Edits to a minibinder against a Spo0E-like sporulation regulatory protein

The target is the Spo0E-like sporulation regulatory protein of Hydrogenispora ethanolica.

Target sequence: MRHRKSTIQPTASNPIDILKQEIAASRRILHDLWNAHGAGDPAVVAASVELDCLINQYHRLKGERADRPDYRELSE

Starting binder sequence: SITEEFMRLTAELKKFDDYVDENPDDPGPLSEEDKKTLEKMLKMAEAIEAEMKKMPSSPAVEKILRIITVMKPLLRYMILLTEMANQ

Predicted starting complex, target first:
Amino acid sequence: MRHRKSTIQPTASNPIDILKQEIAASRRILHDLWNAHGAGDPAVVAASVELDCLINQYHRLKGERADRPDYRELSE
Amino acid sequence: SITEEFMRLTAELKKFDDYVDENPDDPGPLSEEDKKTLEKMLKMAEAIEAEMKKMPSSPAVEKILRIITVMKPLLRYMILLTEMANQ
């Protein structure tokens, strides 16, 4: 008797790990821009806004866990 | 003065940022004491921001506010690193 077992695992690209990588990359871009241009430069400010956005997204995913679906509301 | 506090805060943050940059593949071994320091720094950045917003608008005030806008996400990132190390 053979029991076929389908193991459902997160792929190598699970969303939290991808987001951690994006956050680290975004911080690295910000670091390089700050060193090149100074903290008050518009490009540095823009990079910081992106980093903050990604961090907020990370907290949302961690607070929602994988068991909370992302609903797109449809009128009707 | 508030300007001296701002400059110390910026220098302290740059020190943490340089430390993290030396270990780009590993979040770095930030301690619980580092987390407390970073949280204090974030509170200080918010306090400076509030004080600067009460001041008459000027190019110097606007520049400090822009720099604080950059500092806060970096501080939040460093705090996040301490939380990920505790996983």

All structures and binding changes here are computed predictions, not laboratory measurements.

Round 1. The starting design, the first incumbent, receives lysine in place of Asp21 and threonine in place of Ile67. Asp21, on the binder's first helix, forms a salt bridge with the target's Arg27 and a hydrogen bond with its His31; Ile67, on the third helix, rests on the target's Ala39. The variant is predicted to be the weaker binder, and is dropped. Thr67 still meets Ala39, while Lys21 only leans on His31. Putting a positive charge opposite Arg27 is a likely cause, though the edits are not separated.

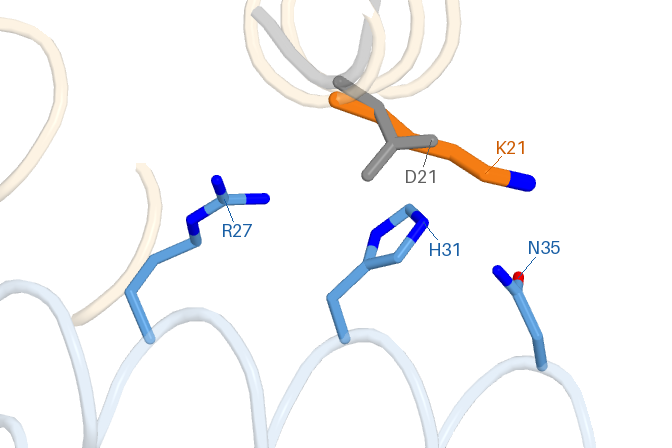
Lysine in place of Asp21 near the target's Arg27, His31 and Asn35, with the old binder laid onto the new pose, the old side chain gray, the new one orange and target residues blue. Each close-up shows one of several predicted models, with close polar atoms joined by dashes; some don't hold up in repeat predictions, and the text doesn't count them.

Round 2. The edit is leucine in place of Lys14, a first-helix residue that hydrogen-bonds to the target's Asn35. The modelled grip on the target neither tightens nor loosens appreciably, so the incumbent stays. Leu14 lies against the target's Trp34, and the binder's Val20 and Asp21 lose their contact with Arg27 and hydrogen bond to His31, respectively. Either the new nonpolar contact offsets these losses or none of them matters much.

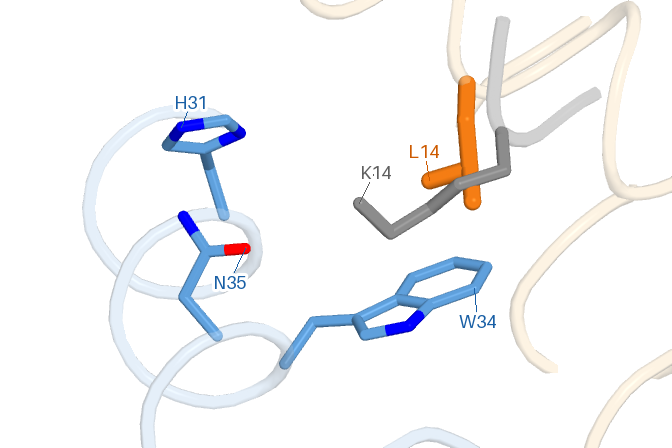
Leucine in place of Lys14, with the target's His31, Trp34 and Asn35.

Round 3. Methionine goes in place of Lys14, again removing the amine that bonds to the target's Asn35. Benchmarked against the incumbent, the variant ranks about equally for predicted binding and is not kept. Met14 also settles against the target's Trp34, and the binder's Val20 again leaves Arg27. Reaching the tryptophan from here seems to bring no net gain, whether the side chain is branched or flexible.

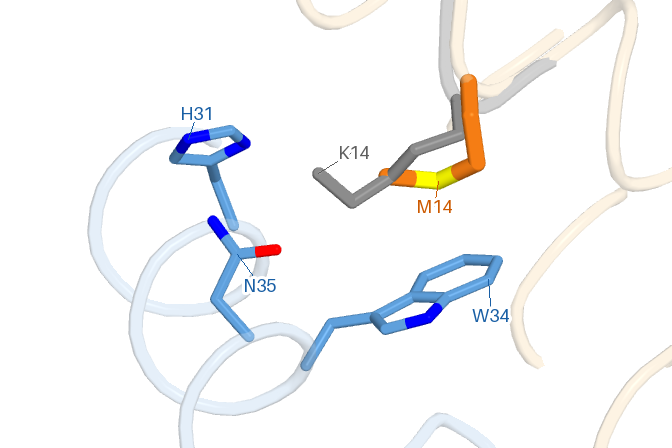
Methionine in place of Lys14, with the target's His31, Trp34 and Asn35.

Round 4. The edit is aspartate in place of Pro73, which sits on the third helix against the target's Ser48, Leu51 and Asp52. The modelled complex is likely looser than the incumbent's, and the edit is discarded. Asp73 hydrogen-bonds to Ser48, but leaves Leu51 and brings its carboxylate close to that of Asp52. Repulsion between the two acids probably outweighs the new bond.

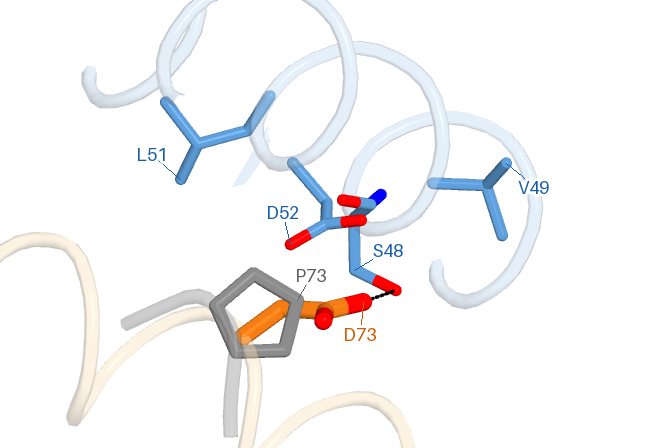
Aspartate in place of Pro73, with the target's Ser48, Val49, Leu51 and Asp52.

Round 5. Tyrosine in place of Pro73 sets a large, uncharged ring where proline meets the target's Ser48, Leu51 and Asp52. This variant is predicted to be neither a stronger nor a weaker binder, and the incumbent stands. Tyr73 lies across the target's Ser48, Val49 and Asp52. It too gives up Leu51, which suggests that the trouble with aspartate is its charge more than that lost contact.

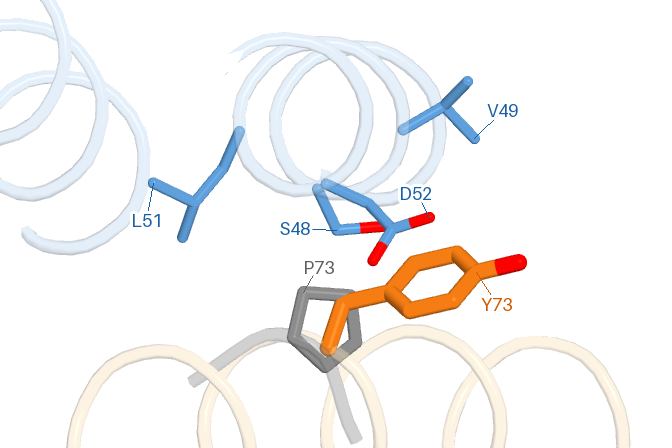
Tyrosine in place of Pro73, with the target's Ser48, Val49, Leu51 and Asp52.

Round 6. The edit is isoleucine in place of Met84, which rests against the target's Lys20 near the end of the binder's third helix. The computed grip is about unchanged, and methionine stays. Ile84 keeps Lys20 and adds the target's Tyr58, while the binder's Val20 slips off Arg27. Either nonpolar side chain appears adequate at this edge of the interface.

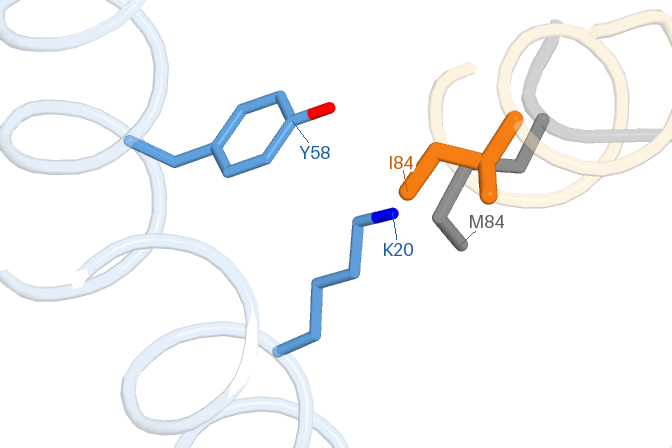
Isoleucine in place of Met84, with the target's Lys20 and Tyr58.

Round 7. Proline goes in place of Val20, a first-helix residue touching the target's Arg27. Against the incumbent, the variant ranks lower for predicted binding and is dropped. Pro20 only grazes Arg27, and the binder's neighbouring Asp21 loses both its salt bridge to Arg27 and its packing against the target's His31. Since Val20 has left Arg27 in other rounds without cost, the likelier cause is that proline, lacking a backbone NH, distorts the helix and displaces Asp21.

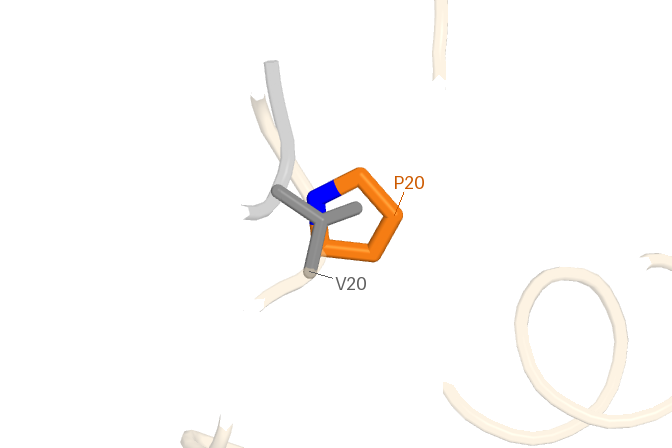
Proline in place of Val20, with the old binder laid onto the new pose and no target residue close enough to be drawn.

Round 8. The edits are isoleucine in place of Leu74 and glutamate in place of Met84. On the third helix, Leu74 nestles against the target's Leu30 and Trp34, and Met84 against its Lys20. The complex is predicted to be looser than the incumbent's, so neither edit is kept. Ile74 holds the same partners, and Glu84 gains a salt bridge to Lys20 and a hydrogen bond to the target's Tyr58. These contacts do not explain the decline; isoleucine's branching may fit less well, or the acid may cost too much to strip of water.

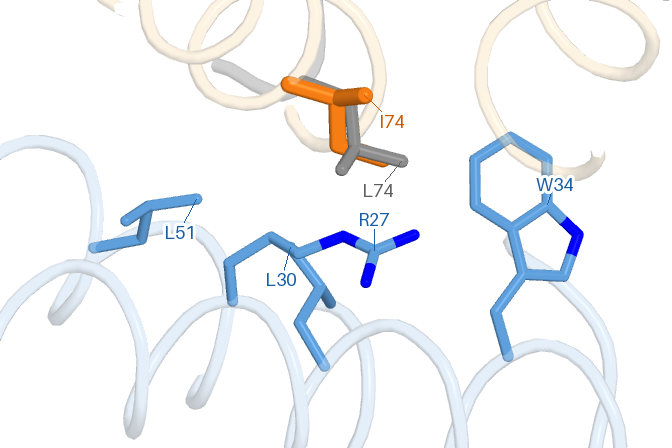
Isoleucine in place of Leu74, with the target's Arg27, Leu30, Trp34 and Leu51.

Round 9. Proline goes in place of Lys14 and lysine in place of Leu80. Lys14 bonds to the target's Asn35, while Leu80, on the third helix, lies against its Ile55 and Tyr58. The variant is predicted to be a far weaker binder and is discarded. No reliable bound arrangement emerges, so its contacts cannot be read. A proline within a helix and a charge on a nonpolar patch could each do such damage.

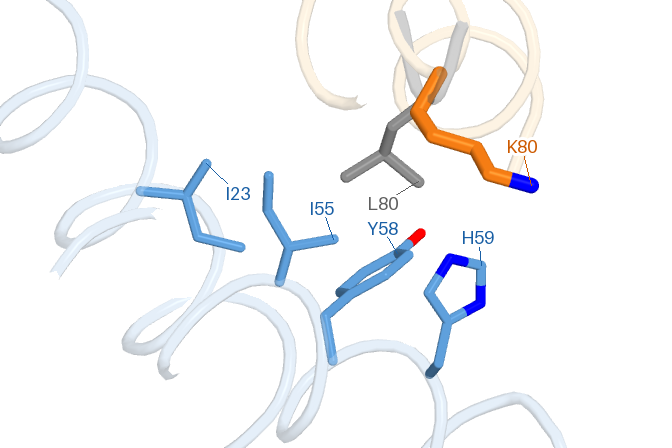
Lysine in place of Leu80, with the target's Ile23, Ile55, Tyr58 and His59.

Round 10. The edit is asparagine in place of Lys14, a shorter polar side chain opposite the target's Asn35, the lysine's hydrogen-bond partner. The predicted grip holds about steady, and the incumbent remains. Asn14 makes no lasting contact with the target, while the binder's Arg76 picks up the target's Ile55 and a hydrogen bond to its Asn56. The bond to Asn35 looks dispensable, although those distant gains could mask a cost.

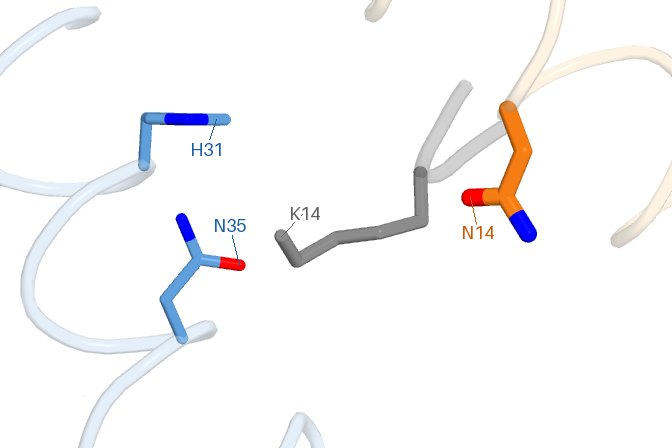
Asparagine in place of Lys14, with the target's His31 and Asn35.

Round 11. The edits are methionine in place of Leu74, which touches the target's Leu30 and Trp34, and lysine in place of Leu80, which touches its Ile55 and Tyr58. The variant ranks far below the incumbent for predicted binding and is dropped. Met74 keeps both partners, but Lys80 abandons its own and merely brushes the target's His59. The binder's first helix also loses some of its hold on Arg27 and His31. Lys80, shared with the large fall in round 9, is the leading suspect, though it is not tested alone.

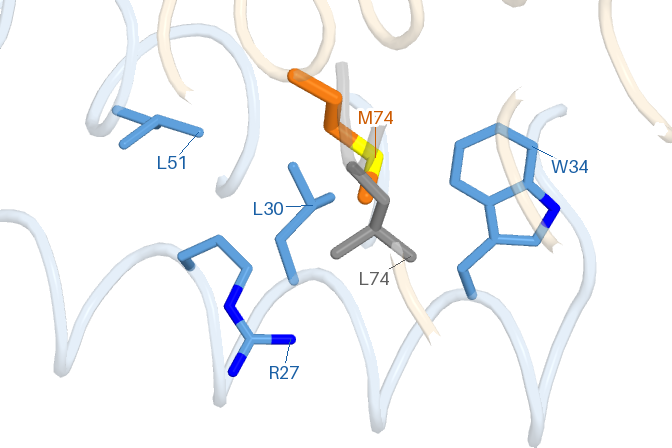
Methionine in place of Leu74, with the target's Arg27, Leu30, Trp34 and Leu51.

Round 12. Alanine in place of Lys14 trims the side chain that reaches the target's Asn35 to a methyl group. The modelled complex is likely no different in strength from the incumbent's, which is retained. Ala14 has no consistent target contact, and the binder's Arg76 again reaches the target's Ile55. With leucine, methionine, asparagine and alanine all tolerated, the side chain here probably contributes little.

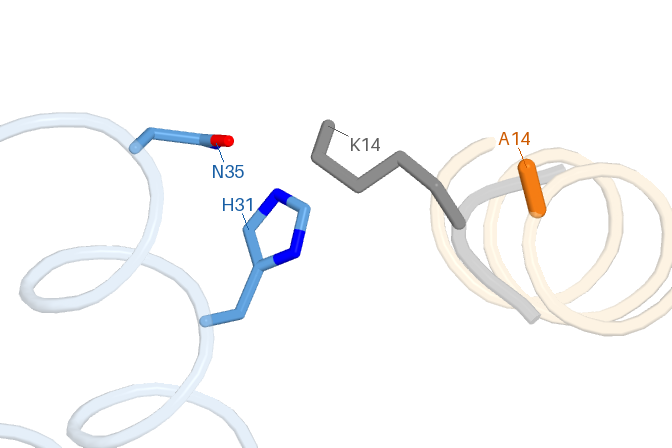
Alanine in place of Lys14, with the target's His31 and Asn35.

Round 13. The edits are glutamate in place of Asp21, which pairs with the target's Arg27 and His31, and threonine in place of Ile67, which rests on its Ala39. The variant is predicted to be the stronger binder and becomes the incumbent, carrying both edits forward. Glu21 keeps the salt bridge and lies against both Arg27 and His31, though without the hydrogen bond to the histidine; Thr67 stays on Ala39. This design differs from that of round 1 only at position 21, so glutamate is favored over lysine there, probably because it complements Arg27. Whether Glu21, Thr67 or both bring the gain over the start is unresolved.

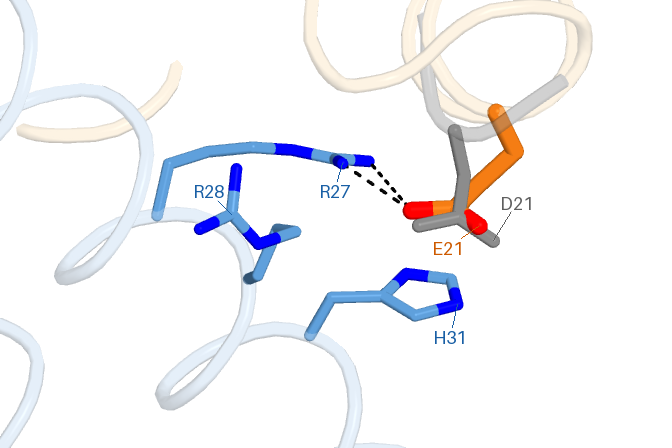
Glutamate in place of Asp21, with the target's Arg27, Arg28 and His31.

Round 14. The edit is proline in place of Thr69, a third-helix residue in only glancing contact with the target's Val45 and Ser48. The predicted grip tightens, and this variant takes over as the incumbent. Pro69 itself just skims Ser48. Elsewhere the binder's Met71 gains the target's Trp34 and its Met84 gains Tyr58, while its Val70 leaves Val45. The benefit is probably indirect: proline may bend or shift the helix so that other side chains seat better.

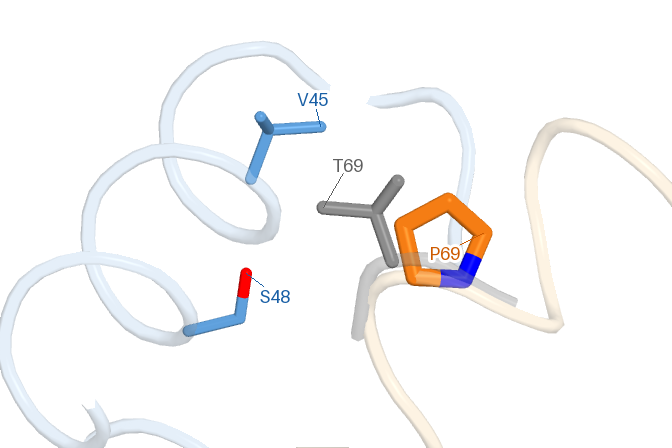
Proline in place of Thr69, with the target's Val45 and Ser48.

Round 15. Tyrosine goes in place of Arg66 and serine in place of Pro73. On the third helix, Arg66 lies against the target's loop residue Gly40, and Pro73 against its Ser48, Leu51 and Asp52. The variant ranks about level with the incumbent for predicted binding, and neither edit is adopted. Tyr66 still covers Gly40, Ser73 hydrogen-bonds to Asp52 and the backbone of Ser48, and the binder's Tyr77 takes up Leu51. The new bonds may only replace bonds to water, or the edits may offset each other.

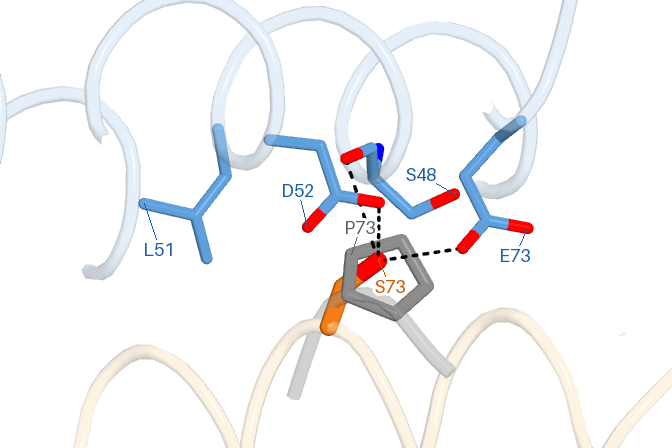
Serine in place of Pro73, with the target's Ser48, Leu51, Asp52 and Glu73.

Round 16. The edit is alanine in place of Met71, which in the incumbent reaches from the third helix to the target's Trp34. The modelled complex is likely about as tight as before, and methionine stays. Ala71 scarcely reaches the tryptophan. The methionine contact thus seems expendable, perhaps because the binder's Val70 and Leu74 already cover that ring, and it is unlikely by itself to explain the gain in round 14.

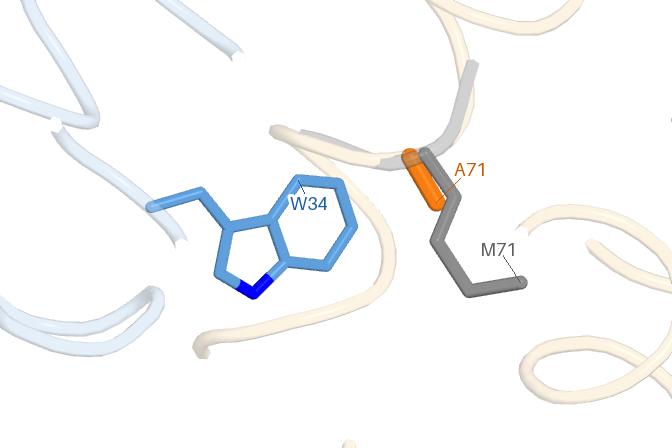
Alanine in place of Met71, with the target's Trp34.

Round 17. Alanine goes in place of Pro73, removing the ring that meets the target's Ser48, Leu51 and Asp52. The variant is predicted to bind about as well as the incumbent, which stays. Ala73 touches only Ser48. The binder's Val70 and Tyr77 pick up the target's Val45 and Leu51, while its Arg66 and Met71 let go of Gly40 and Trp34. Nearby side chains appear to compensate, consistent with a position that accepts uncharged residues of very different sizes.

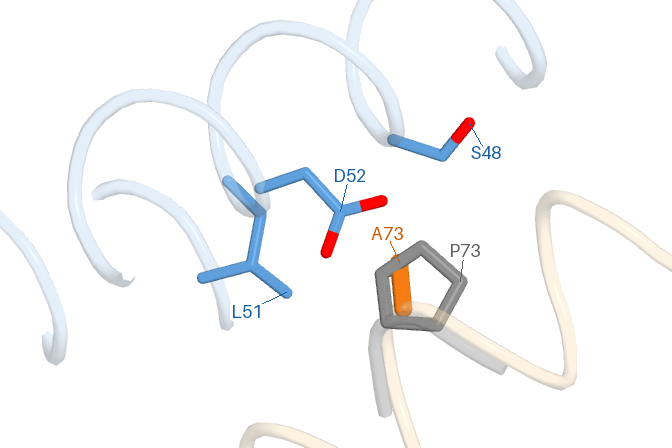
Alanine in place of Pro73, with the target's Ser48, Leu51 and Asp52.

Round 18. The edits are isoleucine in place of Val70 and arginine in place of Leu80, both on the third helix. Val70 sits among the target's Leu30, Trp34, Ala39, Val44 and Ser48; Leu80 lies on its Ile23, Ile55 and Tyr58. The computed grip loosens, and both edits are dropped. Ile70 adds the target's Val45, but the binder's Arg66 and Thr67 lose Gly40 and Ala39. Arg80 keeps Ile55 and hydrogen-bonds to the target's His59, leaving Ile23 and Tyr58. A charge at position 80 is again suspect, though crowding by the larger Ile70 could also contribute.

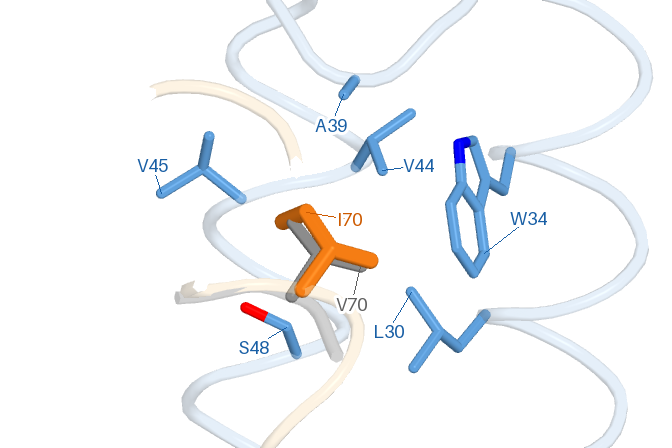
Isoleucine in place of Val70, with the target's Leu30, Trp34, Ala39, Val44, Val45 and Ser48.

Round 19. Leucine goes in place of Thr67, which now touches the target's Trp34 and Ala39, and isoleucine in place of Met84, which touches its Lys20 and Tyr58. Benchmarked against the incumbent, the variant ranks lower for predicted binding and is not kept. Both new residues keep the same partners, so the contacts offer no explanation. Ile84 alone is neutral in round 6, which hints that leucine is too bulky at position 67, but that comparison rests on an earlier incumbent.

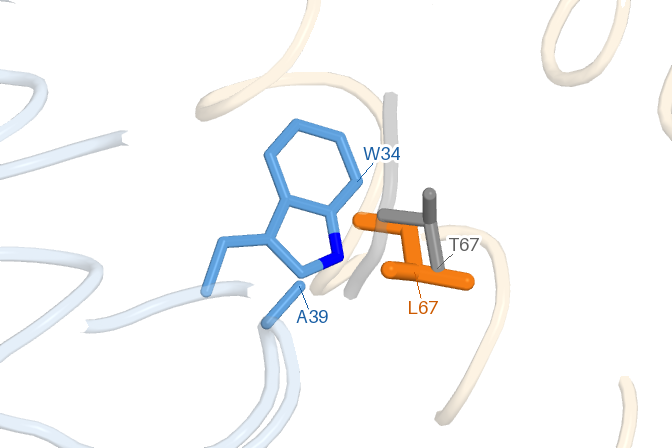
Leucine in place of Thr67, with the target's Trp34 and Ala39.

The best design overall comes from round 14 and carries Glu21, Thr67 and Pro69. It is predicted to bind better than the starting design, and its interface is modelled with confidence.

Final binder sequence: SITEEFMRLTAELKKFDDYVEENPDDPGPLSEEDKKTLEKMLKMAEAIEAEMKKMPSSPAVEKILRTIPVMKPLLRYMILLTEMANQ

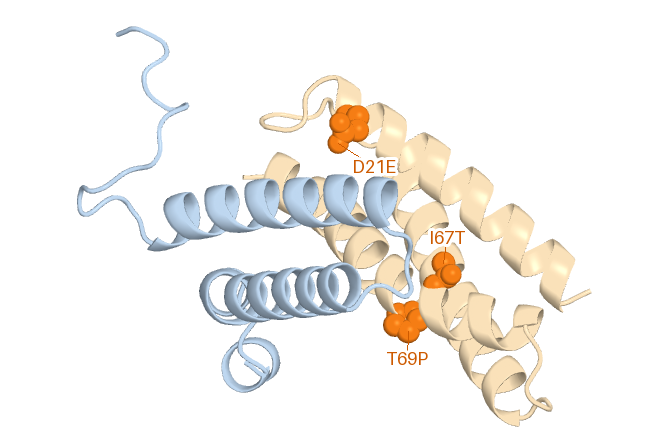
The whole final complex, with the target pale blue, the binder pale orange and the side chains that differ from the start as orange spheres.

For this target, the predictions favor a largely nonpolar stripe along the binder's third helix. Val70 and Leu74 cover the target's Leu30 and Trp34, Tyr77 meets its Ile23 and Arg27, Leu80 covers its Ile23, Ile55 and Tyr58, and Met84 reaches its Lys20 and Tyr58. Leucine looks the safest choice at position 80: every variant with lysine or arginine there is predicted to bind worse, though each carries a second edit. Variants changed at 70 or 74 also fall back, with the same caveat.

Beside that stripe, the predictions favor complementary charges. The binder's Asp17 and Glu21 pair with the target's Arg27, its Asp25 with Arg28, and its Arg76 with Asp52. Of these positions only 21 is varied, and there an acid is preferred to lysine. The best design also has a small threonine at 67, against the target's Trp34 and Ala39, and a proline at 69 that seems to help indirectly.

Binder positions 14, 71 and 73 tolerate alanine, and added contacts at 14 or 73 bring no predicted gain. The predictions argue against an acid at 73 beside the target's Asp52, a positive charge at 21 or 80, and proline in the first helix, at 20 and possibly at 14.